The target is a heavy-metal-associated domain-containing protein from Clostridium.

Target sequence: MKMKIFVGGMNCFHCVDCVSEALTDIGAKDVDVSYIKSFATIEIADDTTDKVIKSAIEDAGYEVLGLEQN

Starting antibody Fv, numbered sequentially along each chain: VH: EVQLQQSGPGLVKPSQTLSLTCAISGDSVSNSNLIWNWIRQSPSRGLEWLGRTIIESISYNDYAVSVKSRITINPDTSKNQFSLQLNSVTPEDTAVYYCARVETDDDDPNGPYGYDVWGQGTMVTVSS VL: QAVVTQPASVSGSPGQSITISCTGTSSDVRYDTYFSWYQQHPGKAPKLIIYENSKRPSGISYRFSGSKSGNTASLTISGLQAEDEANYYCSSNYYEDSFGGGTKVTVL

A model of the two together, with the target as the first chain:
């Protein structure tokens, strides 16, 4: 499934690295992170819960502002 | 021609709220390819990004850590403007405040970027 | 904190070229660092003159050129003119879109 994740606290390209690694570590593919627009897009397994995504982002030190399944 | 016109008081007493407005002409505050920012400049701190507002499928804000507890940025689509509120000001908040635009590209979510349009600046002095 | 460092001042004679350096502390093999440059005359807002390391916005003179090597960006002003006397700021997108401390350009 495709997901769009709105992420707070991304203010630089270094944040792109951190968010990309966190999402890749939970099995996300096609990870595309925009720090300037404050969101990431991913392809991930259909049984992945919002809690798993939220925990990955929060453990990296950022906040989830919203989730959108496309 | 895109223009940003700032307004607001230039003198604020300590512990009060600084309030500024940036009116947009030639663009829309709700354009999802545009990001609207507040930046301030002082002799001691130089240029300092304060925060931004973004209108995508949802509307959200992102703030600099140094001011996050005191700042609010609000877009107003009916007036085509966005505002800055900074609570509990001290003399260290004395600066020239600018609103500024970043244009983004849907095909390149990380660039090109830069603050390509600026307001005229508002000198705000925080003093008793 | 400042992530980019630039000299406090640079001077040159009319018609000559000057170069301002801007050094960041970071490079990442997965992502390029992008630098922007701003010109600011006294009492005026900053003006974007270079973005994405080397690109000029519409209306910016070709006398302004930018380049990057590793984590060091350079702004070159060729054919130096009196109106080029201003402060110049670099910005890097690697840490918090921070601005450099500025370089005062003096035309002798």
């Amino acid at each position: 499934m495709k997901m769009k994740i709105f992420v707070g606290g991304m203010n630089c390209f270094h944040c792109v690295d951190c968010v990309s690694e966190a999402l890749t570590d939970i099995g996300a593919k096609d990870v595309d992170v925009s720090y300037i627009k404050s969101f990431a897009t991913i392809e991930i397994a259909d049984d992945t819960t919002d809690k798993v995504i939220k925990s990955a982002i929060e453990d990296a030190g950022y906040e989830v502002l919203g989730l959108e399944q496309n | 021609e895109v223009q940003l016109q700032q307004s607001g008081p230039g003198l604020v007493k300590p512990s009060q709220t600084l309030s500024l407005t940036c009116a947009i002409s030639g663009d829309s505050v709700s354009n999802s390819n545009l990001i609207w920012n507040w930046i301030r400049q002082s002799p001691s701190r130089g240029l300092e990004w304060l925060g931004r507002t973004i209108i995508e499928s949802i509307s959200y804000n992102d703030y600099a850590v140094s001011v996050k507890s005191r700042i609010t940025i609000n877009p107003d689509t009916s007036k085509n403007q966005f505002s800055l509120q900074l609570n509990s000001v001290t003399p260290e908040d004395t600066a020239v405040y600018y609103c500024a635009r970043v244009e983004t590209d849907d095909d390149d979510p990380n660039g090109p970027y830069g603050y390509d349009v600026w307001g005229q600046g508002t000198m705000v002095t925080v003093s008793s | 904190q400042a992530v980019v460092t630039q000299p406090a001042s640079v001077s040159g004679s009319p018609g000559q070229s000057i170069t301002i350096s801007c050094t960041g502390t970071s490079s990442d093999v997965r992502y390029d660092t992008y630098f922007s440059w701003y010109q600011q005359h006294p009492g005026k807002a900053p003006k974007l003159i270079i973005y994405e390391n080397s690109k000029r916005p519409s209306g910016i003179s070709y006398r302004f050129s930018g380049s990057k090597s590793g984590n060091t960006a350079s702004l070159t002003i060729s054919g130096l003119q009196a109106e080029d006397e201003a402060n110049y700021y670099c910005s890097s997108n690697y840490y918090e879109d921070s601005f450099g401390g500025g370089t005062k350009v003096t035309v002798l």

All structures and outcomes here come from a model's predictions, not from measurements.

## Mutant 1

The edits are VH Arg52Gly + VL Arg30Met. The starting design, the first template, has no reliable pose from which to read contacts. By the model, the mutant is about as likely to bind. It also lacks a settled pose, and the edits are dropped.

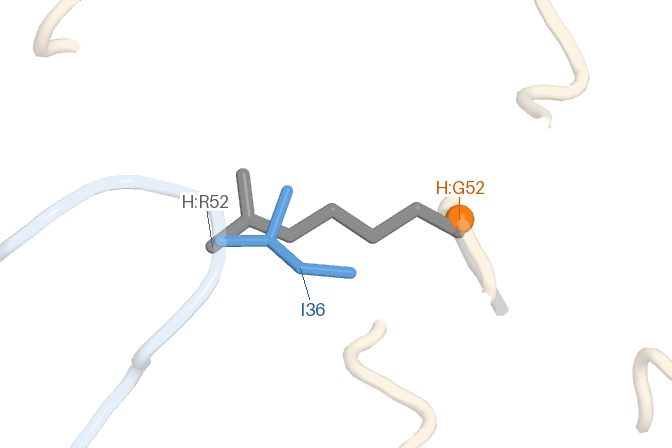
VH Arg52Gly near target Ile36, the old binder overlaid on the new pose, with the old side chain gray, the new orange and the target blue. Throughout, dashed lines are the polar contacts of just the one model drawn; the text counts only contacts that most of the models share.

## Mutant 2

VH Ser59Pro + VL Asp97Arg alters CDR-H2 and CDR-L3, where the old contacts are again unknown. The model finds binding more likely, and this becomes the template. A pose emerges in which Arg97 grazes target Met10, Asn11 and Ser38, while Pro59 has no lasting contact. Proline may stiffen its loop, or losing the acid may help, but the effects cannot be separated.

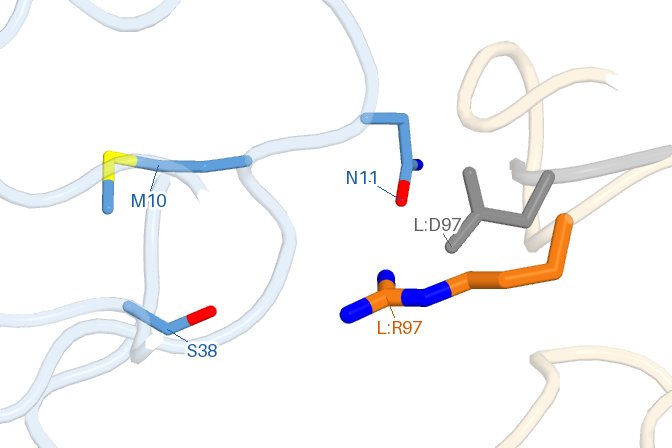
VL Asp97Arg with target Met10, Asn11 and Ser38, the old binder overlaid on the new pose.

## Mutant 3

In VH Ser32Glu + VH Gly111Ile, the serine starts with a backbone hydrogen bond to target Lys37, and the glycine brushes target Ile36. The predicted chance of binding hardly moves, so the template stays. Both contacts persist, and the larger side chains appear to add nothing.

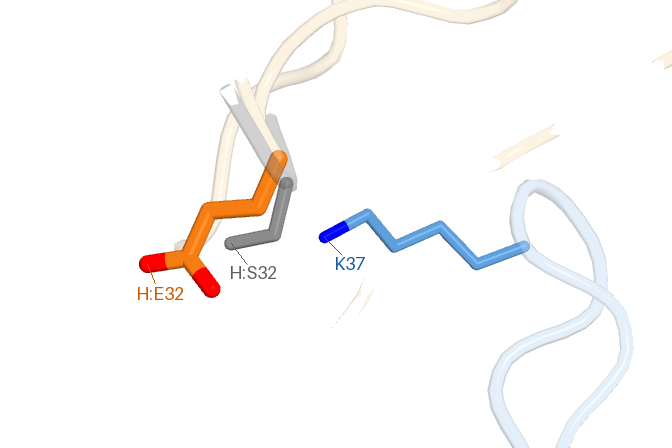
VH Ser32Glu with target Lys37.

## Mutant 4

Next is VH Ser32Glu + VH Tyr60Ile + VL Tyr94Pro. Ser32 bonds to target Lys37, and Tyr60 lies against target Phe6, Leu65, Gly66 and Glu68, hydrogen-bonding to the last. Tyr94 skims target Asn11, Cys12 and Tyr35.

Binding is about as likely, by the model, and the template stands. Glu32 loses the bond, Ile60 keeps only Phe6 and Leu65, and Pro94 rests on Tyr35. A new bond from VH Arg52 to the target Ile36 backbone may offset the losses.

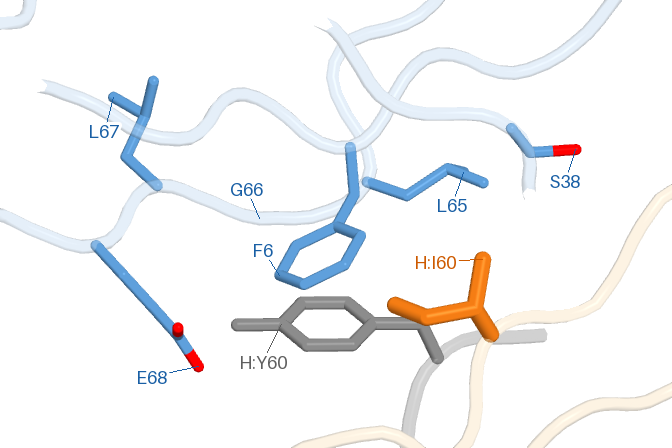
VH Tyr60Ile with target Phe6, Leu65, Gly66 and Glu68.

## Mutant 5

VH Pro109Ser replaces a CDR-H3 residue that sits against target Ser34 and forms backbone-to-backbone bonds with target Tyr35 and Ile36. The mutant is more likely to bind, by the model, and becomes the template.

Ser109 holds no stable contact, but CDR-H2 rearranges. VH Arg52 and Tyr60 bond to the backbone of target Ile36 and Lys37, respectively, and VH Ile58 meets target Phe6, while Tyr60 leaves Gly66 and Glu68. The gain may come from this shift.

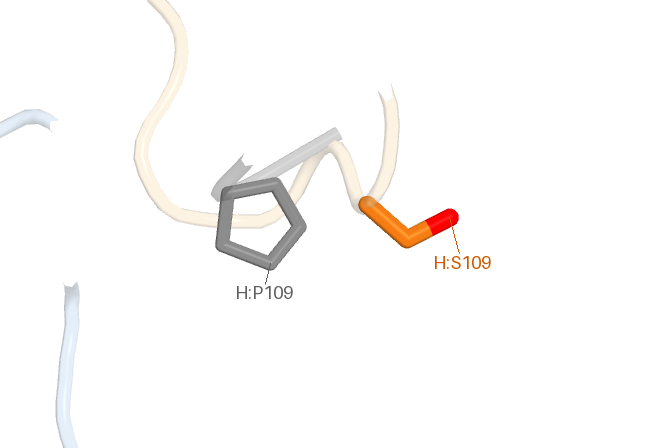
VH Pro109Ser, the old binder overlaid on the new pose, with no target residue close enough to draw.

## Mutant 6

VH Ser109Pro + VH Gly114Thr changes CDR-H3 residues that have no consistent target contact. The model rates binding more likely, making this the template.

Pro109 recovers its earlier contacts, and VL Asp28 comes near the like-charged target Asp17. Only Thr114 distinguishes this sequence from mutant 2, so it probably deserves the credit. It stays off the target and may act by restricting the loop's flexibility.

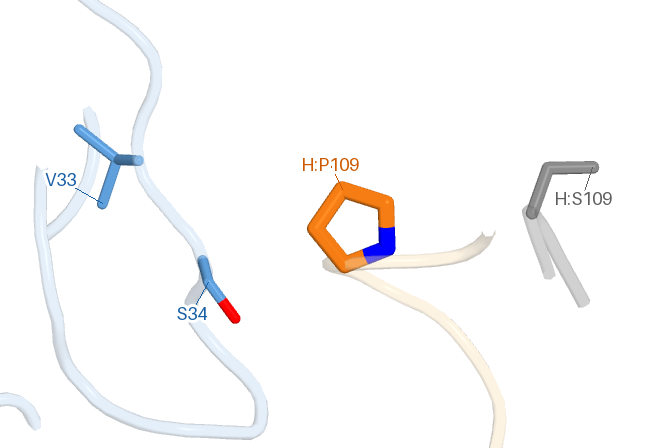
VH Ser109Pro with target Val33 and Ser34, the old binder overlaid on the new pose.

## Mutant 7

The edits are VL Thr33Asp + VL Asn93Thr + VL Glu96Ala. Thr33 has no regular partner, Asn93 grazes target Phe13 and Tyr35, and Glu96 presses against target Asn11 and Cys12. Predicted binding becomes more likely, and all three edits carry forward.

Thr93 makes a backbone hydrogen bond to Tyr35, Ala96 brushes that residue, and VL Tyr94 pairs backbones with Phe13. Asp33 remains out of contact. A smaller residue at 96 may let CDR-L3 settle closer, though no edit is isolated.

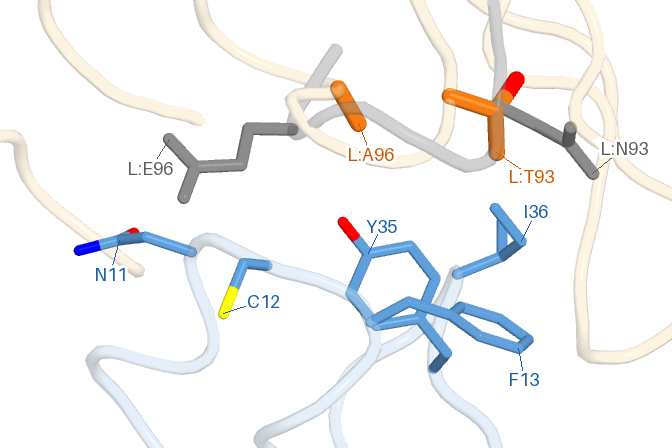
VL Glu96Ala and Asn93Thr with target Asn11, Cys12, Phe13 and Tyr35.

## Mutant 8

VH Pro109Asp + VL Thr93Ile alters the proline's contact with target Ser34 through Ile36 and the threonine bonded to target Tyr35. This mutant is less likely to bind, by the model, and is set aside.

The backbone bonds at both positions survive, and Ile93 adds packing on Tyr35 and Ile36. However, Asp109 lies near target Asp32, and VL Tyr94 loses its bond to Tyr35. Repulsion between the acids is a plausible cost.

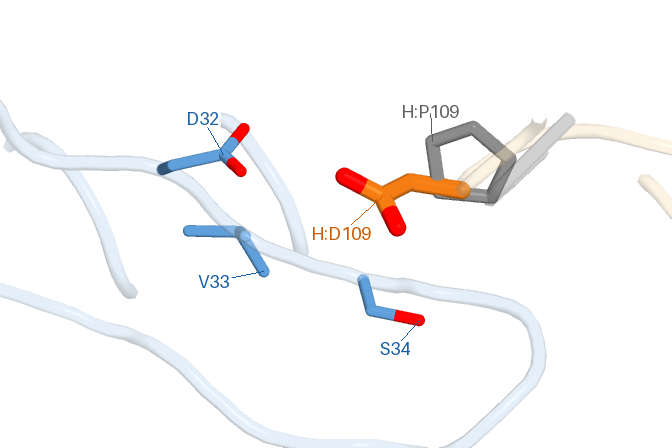
VH Pro109Asp with target Asp32, Val33 and Ser34.

## Mutant 9

In VH Thr114Pro + VL Tyr95Gln + VL Arg97Asn, Thr114 starts off the target, Tyr95 skims target Asn11, Cys12 and Tyr35, and Arg97 bonds to the target Met10 backbone. The model makes binding far less likely, so the template holds.

Locally little changes, apart from Asn97 bonding to Asn11 instead. Farther away, VH Glu56 loses its salt bridge to target Lys37 and its packing on Lys37 and Phe39. This suggests a shifted pose, though the responsible edit is unclear.

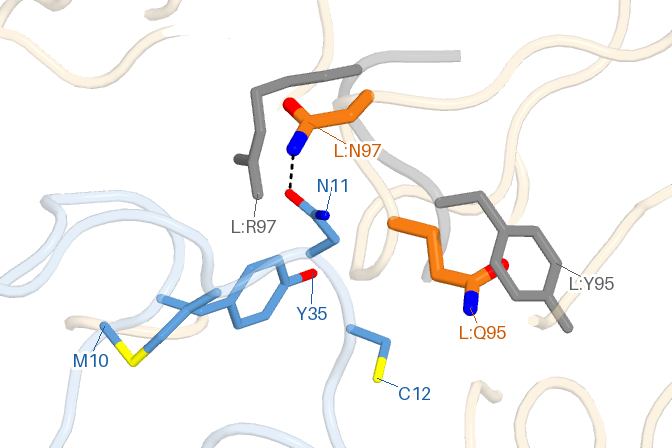
VL Arg97Asn and Tyr95Gln with target Met10, Asn11, Cys12 and Tyr35.

## Mutant 10

VH Pro109Asp + VL Thr93Leu revisits the residues bonded to target Tyr35, with Pro109 also touching Ser34 and Ile36. Binding is less likely, by the model, and neither edit is kept.

Leu93 keeps its bond and packs on Tyr35, while Asp109 loses the proline's contacts and again approaches target Asp32. Since serine was accepted at 109, charge is a reasonable suspect, but both aspartate mutants also enlarge VL 93.

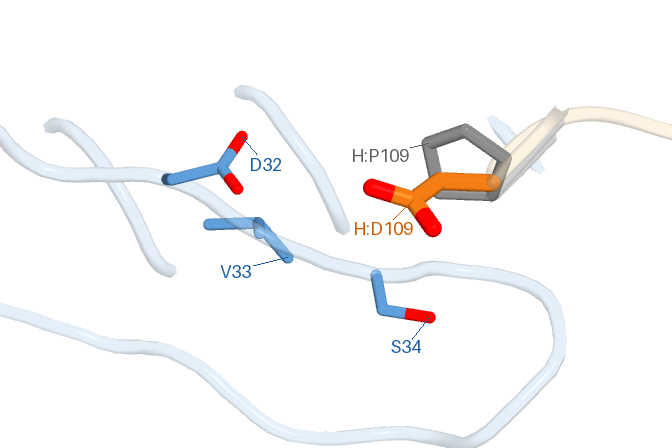
VH Pro109Asp beside target Asp32, Val33 and Ser34.

## Mutant 11

VH Ser32Thr adds a methyl group to the CDR-H1 residue with a backbone bond to target Lys37. The modelled likelihood of binding is essentially unchanged, and serine stays. The bond persists, as it did with glutamate in mutant 3, suggesting that the side chain matters little.

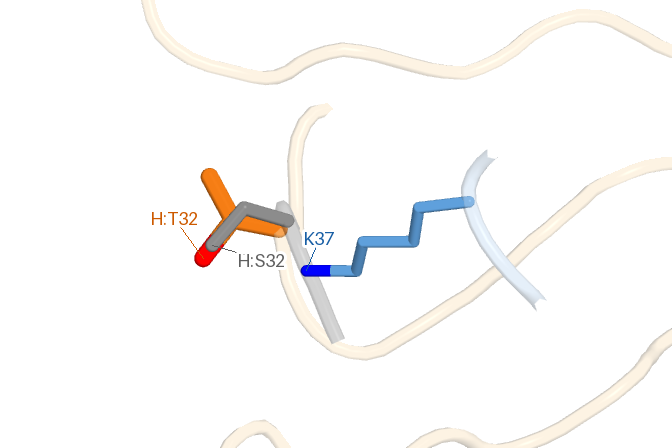
VH Ser32Thr with target Lys37.

## Mutant 12

VL Arg97Gln replaces the side chain bonded to the target Met10 backbone. By the model, the mutant is more likely to bind, and it becomes the template.

Gln97 only brushes Met10 and target Asn11, while VL Tyr95 now packs on target Cys12 and VH Tyr60 stops packing on target Lys37. A shorter, neutral residue may seat CDR-L3 better, outweighing the lost bond.

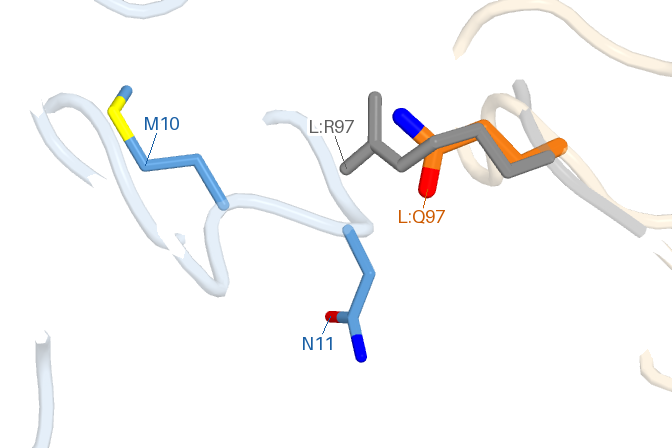
VL Arg97Gln with target Met10 and Asn11.

## Mutant 13

The edits are VH Tyr60Leu + VH Thr104Leu. Tyr60 covers target Phe6 and Leu65 and bonds to the target Lys37 backbone, while Thr104 rests on target Ile36 and Lys37. Binding becomes far less likely in the model, and the template is retained.

Leu60 keeps the hydrophobic contacts but has no hydroxyl for the bond. Leu104 and VH Ile35 lose Ile36, and VH Glu56 stops packing on Lys37 and target Phe39. Isoleucine at 60 was tolerated in an earlier template, so the tyrosine's loss may not be the whole explanation.

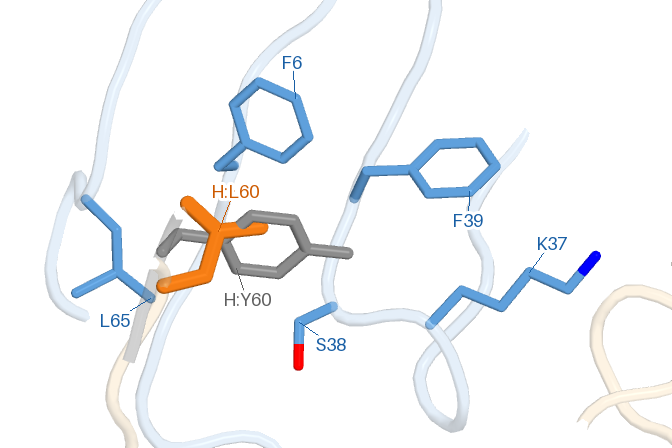
VH Tyr60Leu with target Phe6, Lys37, Phe39 and Leu65.

## Mutant 14

VH Gly111Trp changes the CDR-H3 glycine that grazes target Ile36. The model judges the mutant less likely to bind, and glycine stays. Trp111 still only grazes Ile36, so the contacts do not explain the drop. Isoleucine was tolerated in mutant 3, and tryptophan may simply be too bulky for the loop.

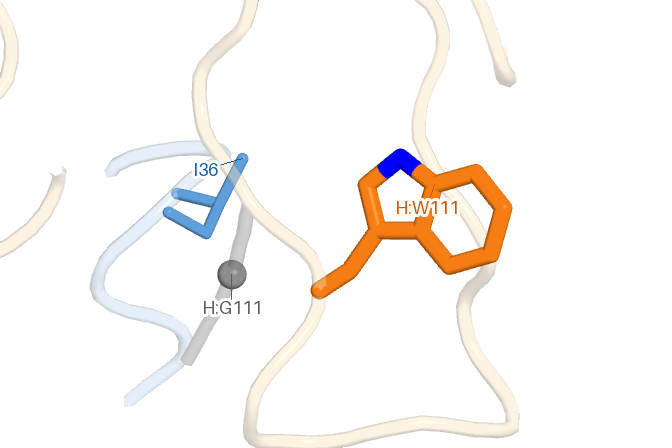
VH Gly111Trp with target Ile36.

## Mutant 15

In VH Ile58Thr + VH Tyr113Phe + VL Tyr94Thr, Ile58 starts against target Phe6 and Gly66, and Tyr113 against target Ile36. Tyr94 packs on target Cys12 and Phe13, with backbone bonds to Phe13 and target Tyr35. This mutant is far less likely to bind, by the model, and is dropped.

Phe113 keeps its contact, but Thr58 only skims target Glu68 and Thr94 retains just the Phe13 bond. VH Glu56 again loses target Lys37 and Phe39. Shedding hydrophobic packing on both chains probably loosens the pose.

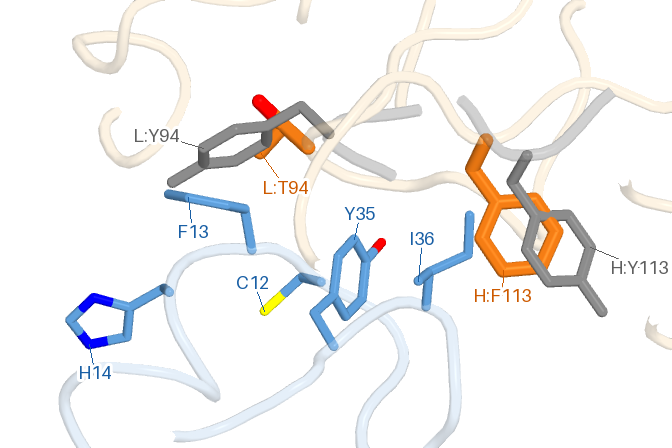
VL Tyr94Thr and VH Tyr113Phe with target Cys12, Phe13, Tyr35 and Ile36.

## What the predictions favor

The best design is mutant 12, which has a confident predicted interface and is far more likely to bind than the start, by the model. It carries VH Ser59Pro + VH Gly114Thr + VL Thr33Asp + VL Asn93Thr + VL Glu96Ala + VL Asp97Gln.

Final sequence: VH: EVQLQQSGPGLVKPSQTLSLTCAISGDSVSNSNLIWNWIRQSPSRGLEWLGRTIIESIPYNDYAVSVKSRITINPDTSKNQFSLQLNSVTPEDTAVYYCARVETDDDDPNGPYTYDVWGQGTMVTVSS VL: QAVVTQPASVSGSPGQSITISCTGTSSDVRYDDYFSWYQQHPGKAPKLIIYENSKRPSGISYRFSGSKSGNTASLTISGLQAEDEANYYCSSTYYAQSFGGGTKVTVL

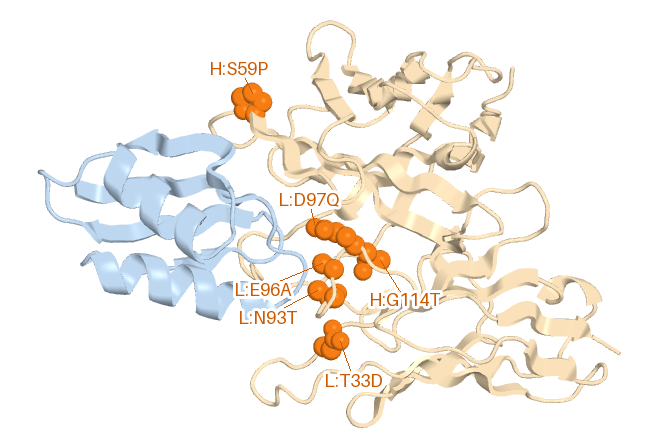
The final complex, with the target pale blue, the binder pale orange and side chains that differ from the start as orange spheres.

The predictions favor a binder centered on the target's Tyr35 to Lys37 loop. Acidic VH Glu56 and Asp106 pair with Lys37, and VH Ile35, Thr104 and Tyr113 pack on Ile36. VH Pro109 and CDR-L3 hydrogen-bond to Tyr35 through backbone contacts.

On one side, target Phe6 and Leu65 suit hydrophobic side chains such as VH Ile58 and Tyr60. On the other, target Cys12 and Phe13 suit aromatics such as VL Tyr31, Tyr94 and Tyr95. Salt bridges from VL Arg30 to target Asp17 and VH Lys68 to target Glu63 line the edges. The model also prefers threonine to glycine at VH 114, and glutamine to arginine at VL 97.

Avoid tryptophan at VH 111 and, more tentatively, an acid near target Asp32 or smaller residues at VH 58 and VL 94. Above all, preserve the packing of VH Glu56 on target Lys37 and Phe39, whose loss accompanies every large fall in predicted binding.